# Side-chain chemistry at a nanobody interface with an MTTase N-terminal domain

A surface that mixes hydrophobic and charged residues poses a double problem: a binder must cover the nonpolar side chains without leaving neighbouring charges stripped of water and unpaired. The N-terminal MTTase domain of tRNA-2-methylthio-N(6)-dimethylallyladenosine synthase from Syntrophus aciditrophicus presents such a site, spread over strands, helices and loops. The binder is a 124-residue nanobody. All structures and outcomes here come from computational prediction, with no affinity measured.

Target sequence: KHIYIQTLGCQMNVHDSEQIAALMEEKGYICTEDANEADLIILNTCSIREKAAQKAKSQLGRYRNLKRKKRNLLIGVGGCLAQQLGDELLTKVPDIDFIFGTHNIHQLPDFISRIEK

Starting nanobody: EVQLLESGGGEVQPGGSLRLSCAASGFTLSGYLMSWYRQAPGKQREWVSTILLRGRTIYAESVKGRFTISRDNAKNTLYLQMSSLRAEDTAVYYCARLQYISIDDDQDEEHVVWGQGTLVTVKP

A model of the two together, with the target as the first chain:
């Protein structure tokens, strides 16, 4: 199984993304630089800047097209943006499967394993 | 005002079936991770099932194959179809709105909206 992690924004998001990668690799995921290969896409972004929020919405739109090709593709959104945009993400950029906070990063491997088939 | 209202509980014989409903108001149900939990007398509340934002479903091992979570977005209602019921399924069942993936963790309760619960009794 492959994971693609896109990190937008500040240095804290980079640290969180590295932690996500390490946790998922311990569960047998392989990190990829090609979103087309992914079975799991994580968009980790900070919402405190307008440019980061706009870029995140654009990225989610692009991932929607990938989801048409892969019915089992999972898309999760995390970081400060997820906390700010909750309902707004669903009304404006649908097709995400879940949202996580920075306090939930350690829970991702178990959460994902429960929905893998 | 955000509210969750469960219904459909009752008494049933072992092996029987019930369908629980959870009517949501004040928010769009499909915008959140929606879950069922249950609490038997004298025990901790336990997770039963979750439906993800895009409709993928996950279940506790104890109910997998017997329970089905679903939703009707037009009615803004979450369902739990229970079949092959057993005495150990006796509990108050709660509908919950989760913001994050913390389905087994009570530490994030301030981001969880709970319903009032509906009692399911499976006769011994």
């Amino acid at each position: 199984k492959h994971i693609y992690i896109q990190t937008l924004g500040c240095q804290m998001n980079v640290h969180d993304s590295e932690q996500i990668a390490a946790l998922m690799e311990e569960k047998g995921y392989i990190c990829t630089e090609d979103a087309n290969e992914a079975d799991l896409i994580i968009l980790n972004t900070c919402s405190i800047r307008e440019k980061a929020a706009q870029k995140a919405k654009s990225q989610l739109g692009r991932y929607r097209n990938l989801k048409r090709k892969k019915r089992n593709l999972l898309i999760g959104v995390g970081g400060c943006l997820a906390q700010q945009l909750g309902d707004e993400l669903l009304t404006k950029v649908p097709d995400i499967d879940f949202i996580f906070g920075t306090h939930n990063i350690h829970q991702l491997p178990d959460f994902i394993s429960r929905i893998e088939k | 005002e955000v509210q969750l209202l469960e219904s459909g509980g009752g008494e049933v014989q072992p092996g029987g079936s019930l369908r629980l409903s959870c009517a949501a108001s004040g928010f769009t149900l499909s915008g959140y991770l929606m879950s069922w939990y249950r609490q038997a007398p004298g025990k901790q509340r336990e997770w039963v099932s979750t439906i993800l934002l895009r409709g993928r479903t996950i279940y506790a091992e104890s109910v997998k194959g017997r329970f089905t979570i679903s939703r009707d977005n037009a009615k803004n209602t979450l369902y739990l179809q229970m079949s092959s019921l057993r005495a150990e399924d006796t509990a108050v069942y709660y509908c919950a709105r989760l913001q994050y993936i913390s389905i087994d963790d009570d530490q994030d309760e301030e981001h969880v909206v709970w319903g009032q619960g509906t009692l399911v009794t499976v006769k011994p």

Numbering runs sequentially along each chain and follows no antibody scheme. In the starting model, the binder's CDR2 loop lies against target Asp95 to Phe98 and reaches Ile115, while CDR3 covers target Phe100 and Phe111. Each candidate carries swaps in the binder and is compared with the template, the best design so far.

## p.Ile58Val + p.Ser102His + p.Asp105Asn

Binder Ile58 rests against target Arg114 and Ile115, Ser102 grazes target Asn104 and Gln107, and Asp105 has no steady partner. The candidate is predicted to bind worse, so the start remains the template. Its position on the target is uncertain, and contacts cannot show which swap is responsible.

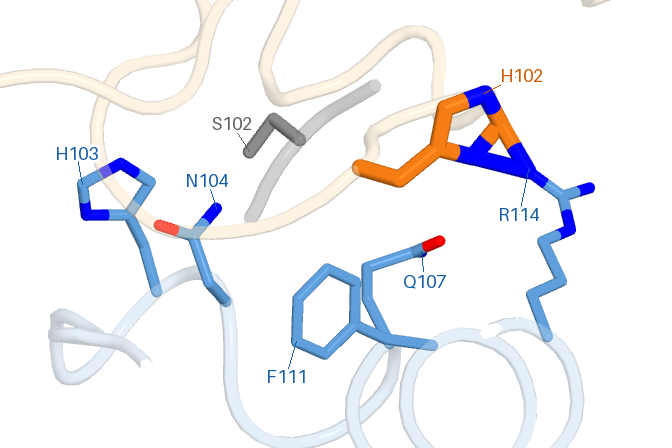
The p.Ser102His swap near target Asn104 and Gln107, with the old side chain gray, the new one orange and target residues blue. Only one of the repeated predictions is pictured each time, with dashes for its possible hydrogen bonds; some don't hold up in repeat predictions, and the text doesn't count them.

## p.Arg54Trp + p.Gln99Leu

Binder Arg54 forms a salt bridge with target Asp95 and touches target Ile96 and the similarly charged Lys67. Binder Gln99 only brushes target Ala82, Gln83 and Ile99. Predicted affinity rises, and both swaps enter the template.

Trp54 lies against target Lys67, Pro94 and Asp95, hydrogen bonding to the Pro94 backbone, while Leu99 makes only marginal contact. Elsewhere, the binder's Tyr59 backbone gains a hydrogen bond to target Arg114, but binder Tyr100 and Ile103 lose contact with target Gln83 and Arg114, respectively. This comparison alone cannot credit either swap.

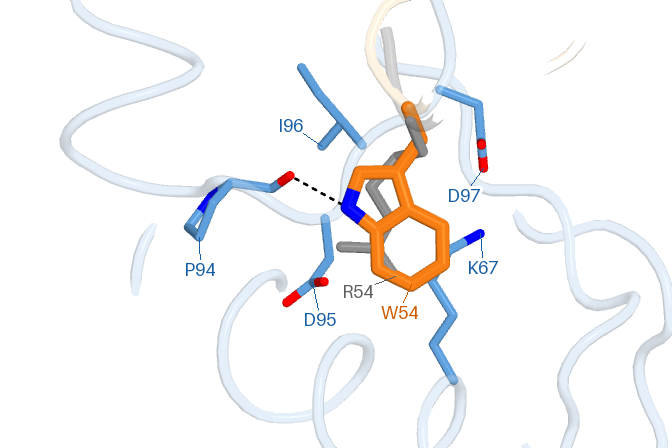
The p.Arg54Trp swap beside target Lys67, Pro94 and Asp95.

## p.Ile58Asp + p.Leu99Thr

In the template, Ile58 sits among target Phe111, Arg114 and Ile115, and Leu99 skims target Gln83, Gly86 and Ile99. The modelled interface deteriorates sharply, and neither swap is kept. No reliable binding arrangement emerges. Burying a carboxylate against nonpolar side chains is plausibly costly, even near an arginine, although Thr99 may contribute.

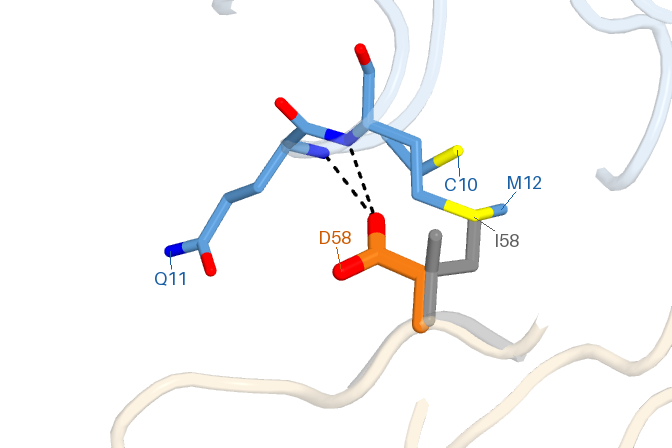
Overlaid binders at p.Ile58Asp, with target Cys10, Gln11 and Met12.

## p.Leu53Asn + p.Trp54Lys + p.His111Ser

Binder Leu53 contacts target Leu90, Ile96, Asp97 and Ile99, and shares a backbone hydrogen bond with Asp97. Trp54 adjoins target Lys67, while His111 just reaches target Gln83. Predicted affinity falls steeply, leaving the template unchanged. The new contacts are unresolved, but Asn53 would put a polar amide in a hydrophobic patch, which may explain part of the loss.

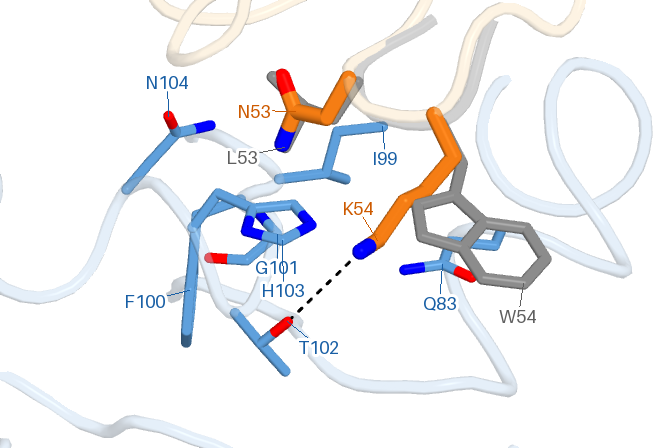
Overlaid binders at p.Leu53Asn + p.Trp54Lys, with target Gln83 and Ile99 to Asn104.

## p.Leu33Phe + p.Ile58Trp + p.Asp108Asn

Binder Leu33 touches target Phe98, Ile58 meets target Phe111, Arg114 and Ile115, and Asp108 lacks a consistent contact. This candidate is predicted to bind far worse and is set aside. It cannot be placed with confidence. Two large rings might crowd spaces that accommodate smaller aliphatic side chains.

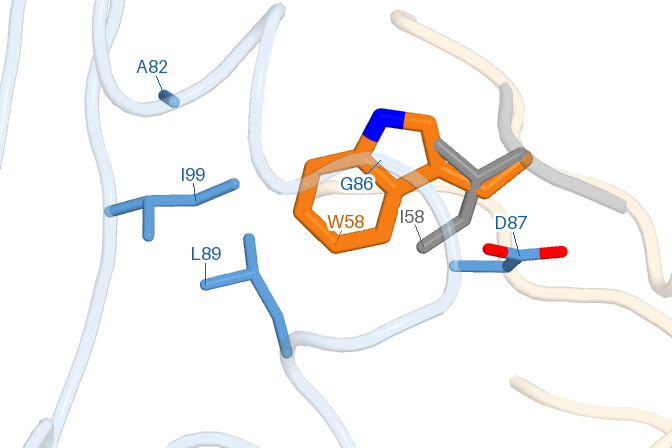
Overlaid binders at p.Ile58Trp, with target Ala82, Asp87 and Leu89.

## p.Gly31Ile + p.Leu53Phe + p.Arg56Leu

Binder Gly31 lies at the edge of target Leu90, and Leu53 occupies the patch around target Ile96. Arg56 leans on target Leu74 and Ile115 and hydrogen bonds to the target's Arg71 backbone. Predicted affinity probably decreases, so the template stands.

Ile31 reaches target Thr91, and Phe53 adds target Phe98 but loses the backbone bond to Asp97. Leu56 retains only glancing contacts, and binder Ile101 parts from target Phe98. The added hydrophobic bulk may fail to repay the lost hydrogen bonds and packing.

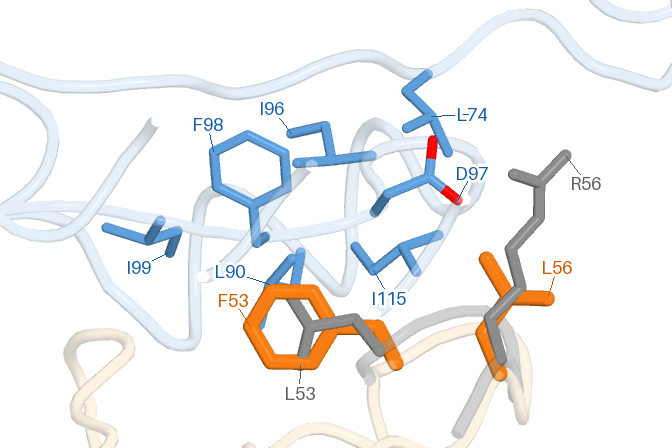
The p.Leu53Phe + p.Arg56Leu swaps among target Leu74, Leu90, Asp97, Phe98 and Ile115.

## p.Trp54Asp + p.Arg56Trp + p.His111Thr

Binder Trp54 and Arg56 hydrogen bond to the target backbone at Pro94 and Arg71, respectively, and His111 grazes target Gln83. The swaps are predicted to impair binding severely and are dropped. The model gives no dependable orientation. Losing both hydrogen bonds is one possible cause, and repulsion between Asp54 and target Asp95 is another.

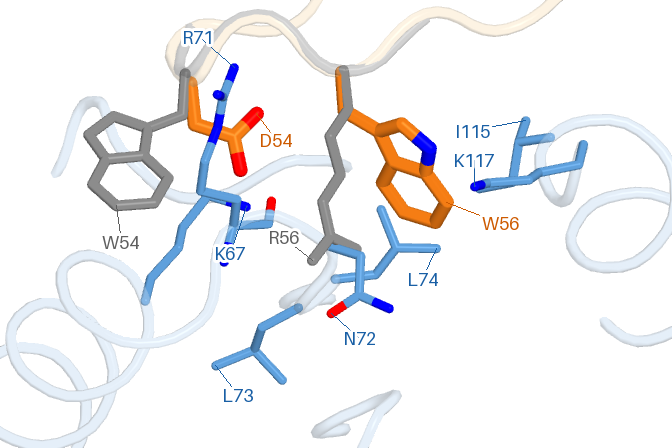
Overlaid binders at p.Trp54Asp + p.Arg56Trp, with target Lys67, Arg71 and Leu74.

## p.Leu53Val + p.Thr57Lys + p.Leu99Asn

Binder Leu53 nestles against target Leu90 and Ile96, Thr57 pairs backbone to backbone with target Glu116, and Leu99 lightly touches target Ile99. The modelled interface deteriorates greatly, and the template is retained. The new geometry is uncertain, but the shorter, beta-branched valine may fill leucine's space poorly. The other swaps could matter as much.

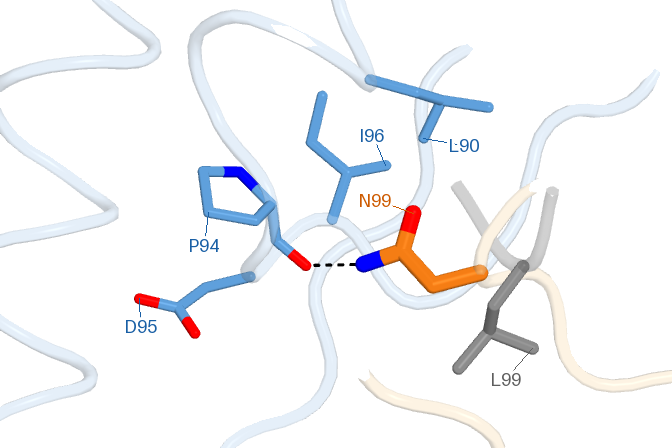
Overlaid binders at p.Leu99Asn, with target Leu90, Pro94 and Ile96.

## p.Leu53Tyr + p.Tyr100Val

Binder Leu53 covers the patch around target Ile96, while Tyr100 spreads over target Ile99, Phe100, Gly101 and His103. Predicted affinity decreases, and neither swap carries forward. There are no trustworthy new contacts to inspect. Tyrosine may be too bulky at the first site, or valine too small to replace a ring at the second.

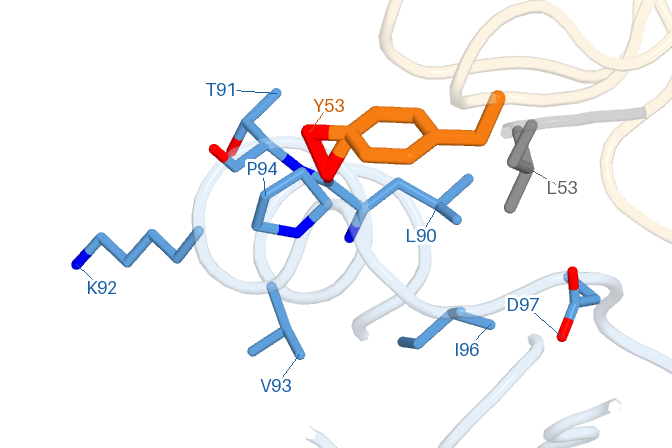
The p.Leu53Tyr swap near target Leu90, Ile96 and Asp97.

## p.Arg56Val + p.Tyr59Glu

Binder Arg56 spans target Arg71, Leu74 and Ile115. Tyr59 rests on target Glu116 and bonds through its backbone to target Arg114. The candidate is predicted to bind much worse and is discarded. Its placement is unresolved, but valine lacks arginine's reach and side-chain hydrogen bond donors, and Glu59 could repel target Glu116.

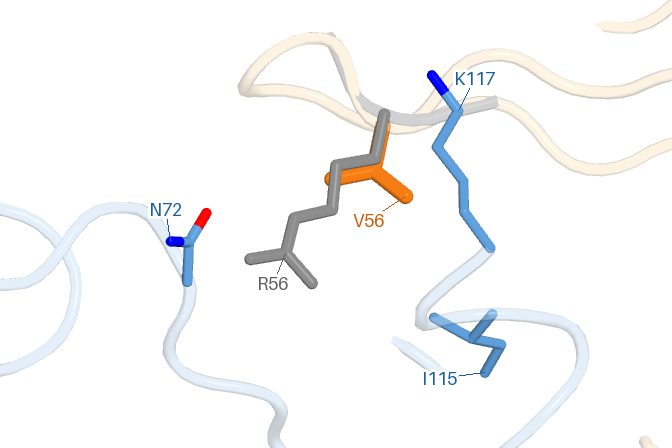
Overlaid binders at p.Arg56Val, with target Asn72, Ile115 and Lys117.

## p.Arg56Ile + p.Ile58Val + p.Ser102His

Binder Arg56 and Ile58 both contact target Ile115, with Arg56 also bonding to target Arg71, and Ser102 brushes target Gln107. Predicted affinity falls markedly, so the template holds. The complex is too uncertain to interpret directly. Another loss involving Arg56 suggests that it matters, although the other two swaps also appeared together in the first unsuccessful candidate.

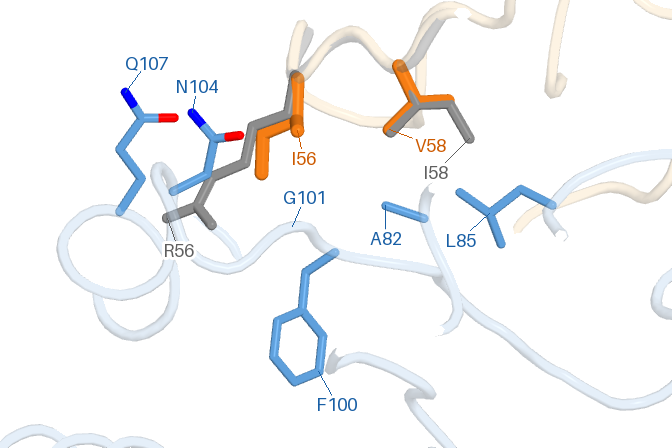
Overlaid binders at p.Arg56Ile + p.Ile58Val, with target Ala82, Phe100 and Asn104.

## p.Leu33Val + p.Arg56Trp + p.Asp108His

Binder Leu33 meets target Phe98, Arg56 lies along target Leu74 and Ile115, and Asp108 has no regular partner. These swaps are predicted to impair binding heavily and are not retained. No well-defined complex results. A rigid indole may substitute poorly for a flexible, charged arginine, and Val33 may fall short of target Phe98.

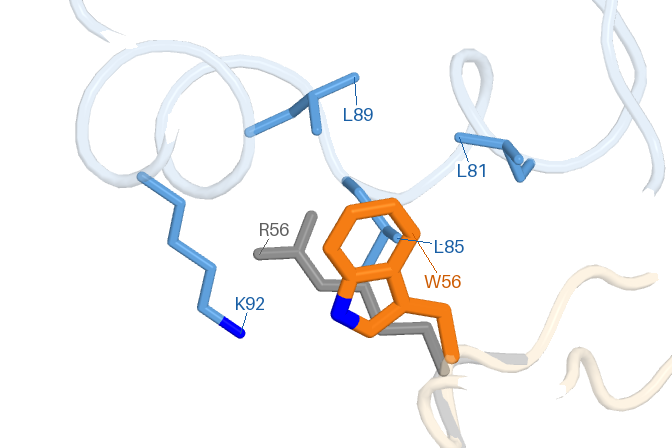
Overlaid binders at p.Arg56Trp, with target Leu81, Leu85 and Leu89.

## p.Trp54Arg + p.Arg56Ile + p.His111Gly

Binder Trp54 contacts target Lys67, Pro94 and Asp95, Arg56 bonds to the target's Arg71 backbone, and His111 skims target Gln83. The modelled interface deteriorates substantially, and the template stays. The binder's position is again unreliable. Removing Arg56 is the recurring suspect, though glycine could also loosen CDR3.

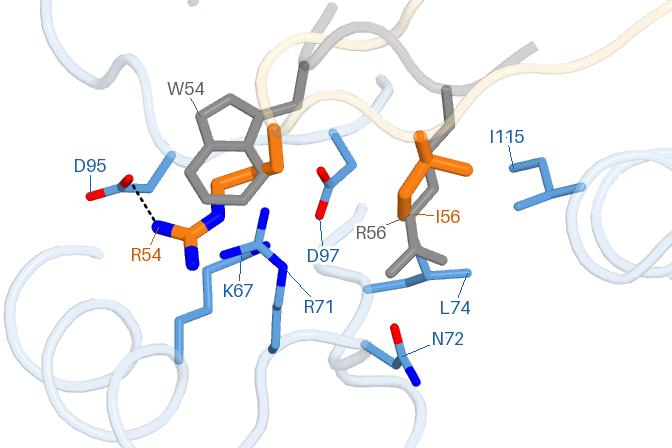
The p.Trp54Arg + p.Arg56Ile swaps near target Lys67, Arg71, Leu74 and Asp95.

## p.Trp54Arg

This single swap replaces the indole that lies against target Lys67, Pro94 and Asp95 and bonds to the Pro94 backbone. Predicted affinity increases, and the candidate becomes the template.

Arg54 touches target Lys67, Asp95 and Ile96, and binder Tyr100 regains target Gln83. Proximity to the acidic Asp95 may outweigh repulsion from Lys67. Only p.Gln99Leu now separates the template from the start, so the earlier gain evidently belongs to Leu99, although its sparse contacts do not explain why. Likewise, the preceding candidate's loss points to p.Arg56Ile, p.His111Gly or both.

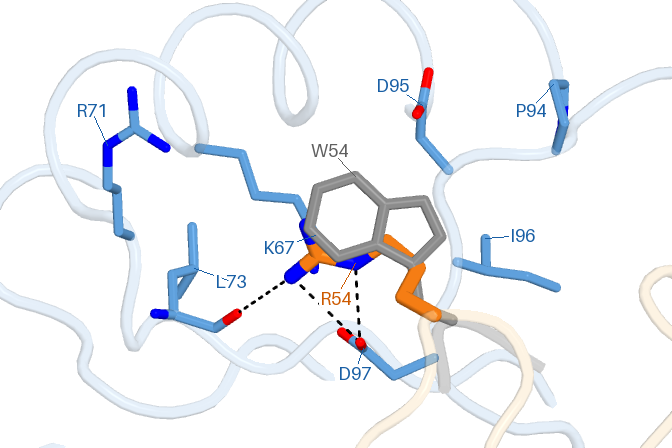
The p.Trp54Arg swap beside target Lys67, Pro94, Asp95 and Ile96.

## p.Leu33Met + p.Ile58Val + p.Asp104His

Binder Leu33 touches target Phe98, Ile58 contacts target Phe111, Arg114 and Ile115, and Asp104 hydrogen bonds to target Gln107. The combination is predicted to improve binding, and all three swaps are kept.

Met33 reaches target Ile99 as well as Phe98, Val58 preserves isoleucine's partners, and His104 only grazes target Gln107. Binder Lys64 gains a salt bridge to target Glu116, while binder Tyr32 and Asp108 lose their contacts with target Asp87 and His103, respectively. Methionine's flexible reach and the new salt bridge may explain the gain, but no swap is tested alone.

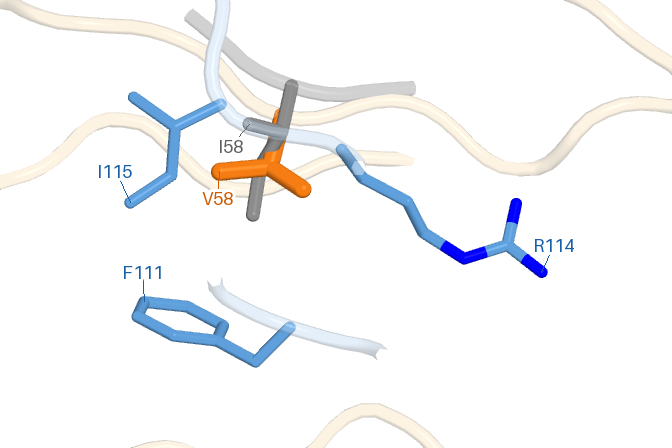
The p.Ile58Val swap against target Phe111, Arg114 and Ile115.

## The design carrying p.Leu33Met + p.Ile58Val + p.Gln99Leu + p.Asp104His

This last template is the best overall. It is predicted to bind far better than the start, and its interface is modelled with moderate confidence.

Final nanobody: EVQLLESGGGEVQPGGSLRLSCAASGFTLSGYMMSWYRQAPGKQREWVSTILLRGRTVYAESVKGRFTISRDNAKNTLYLQMSSLRAEDTAVYYCARLLYISIHDDQDEEHVVWGQGTLVTVKP

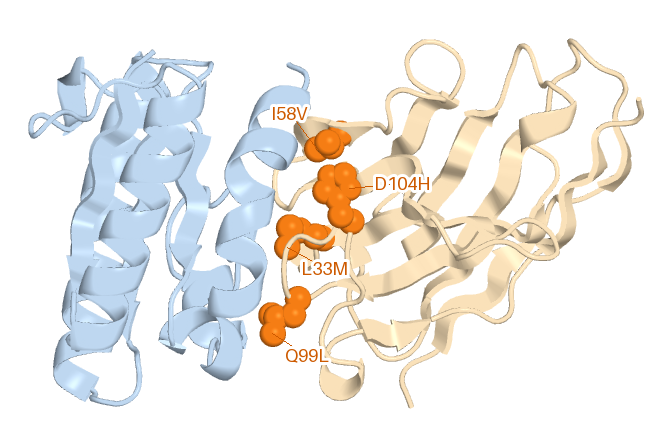
The whole final complex, with the target pale blue, the binder pale orange and side chains that differ from the start as orange spheres.

## What the target asks of a binder

The predictions favor a hydrophobic centre built from side chains of fitting size. Binder Met33 and Leu53 cover the target stretch from Ile96 to Ile99, while Leu52 and a compact aliphatic residue at position 58, valine or isoleucine, meet target Phe111 and Ile115. In CDR3, aromatic Tyr100 and aliphatic Ile101 cover the strand around target Phe100, and Ile103 adjoins target Phe111. Leucine is preferred to glutamine at binder position 99, despite little direct contact.

Around this centre, the models favor long, basic side chains: binder Arg54 pairs with target Asp95, Lys64 pairs with target Glu116, and Arg56 lies over target Leu74 and Ile115 while bonding to the Glu116 backbone. Backbone hydrogen bonds join binder positions 53, 57 and 101 to target Asp97, Glu116 and Ile99, respectively.

The predictions disfavor candidates that replace binder Leu53 or Arg56, shrink Tyr100, or put aspartate or tryptophan at position 58. Each of these warnings rests on combined swaps, and those for Leu53 and Arg56 have the most support because they recur across several different replacements.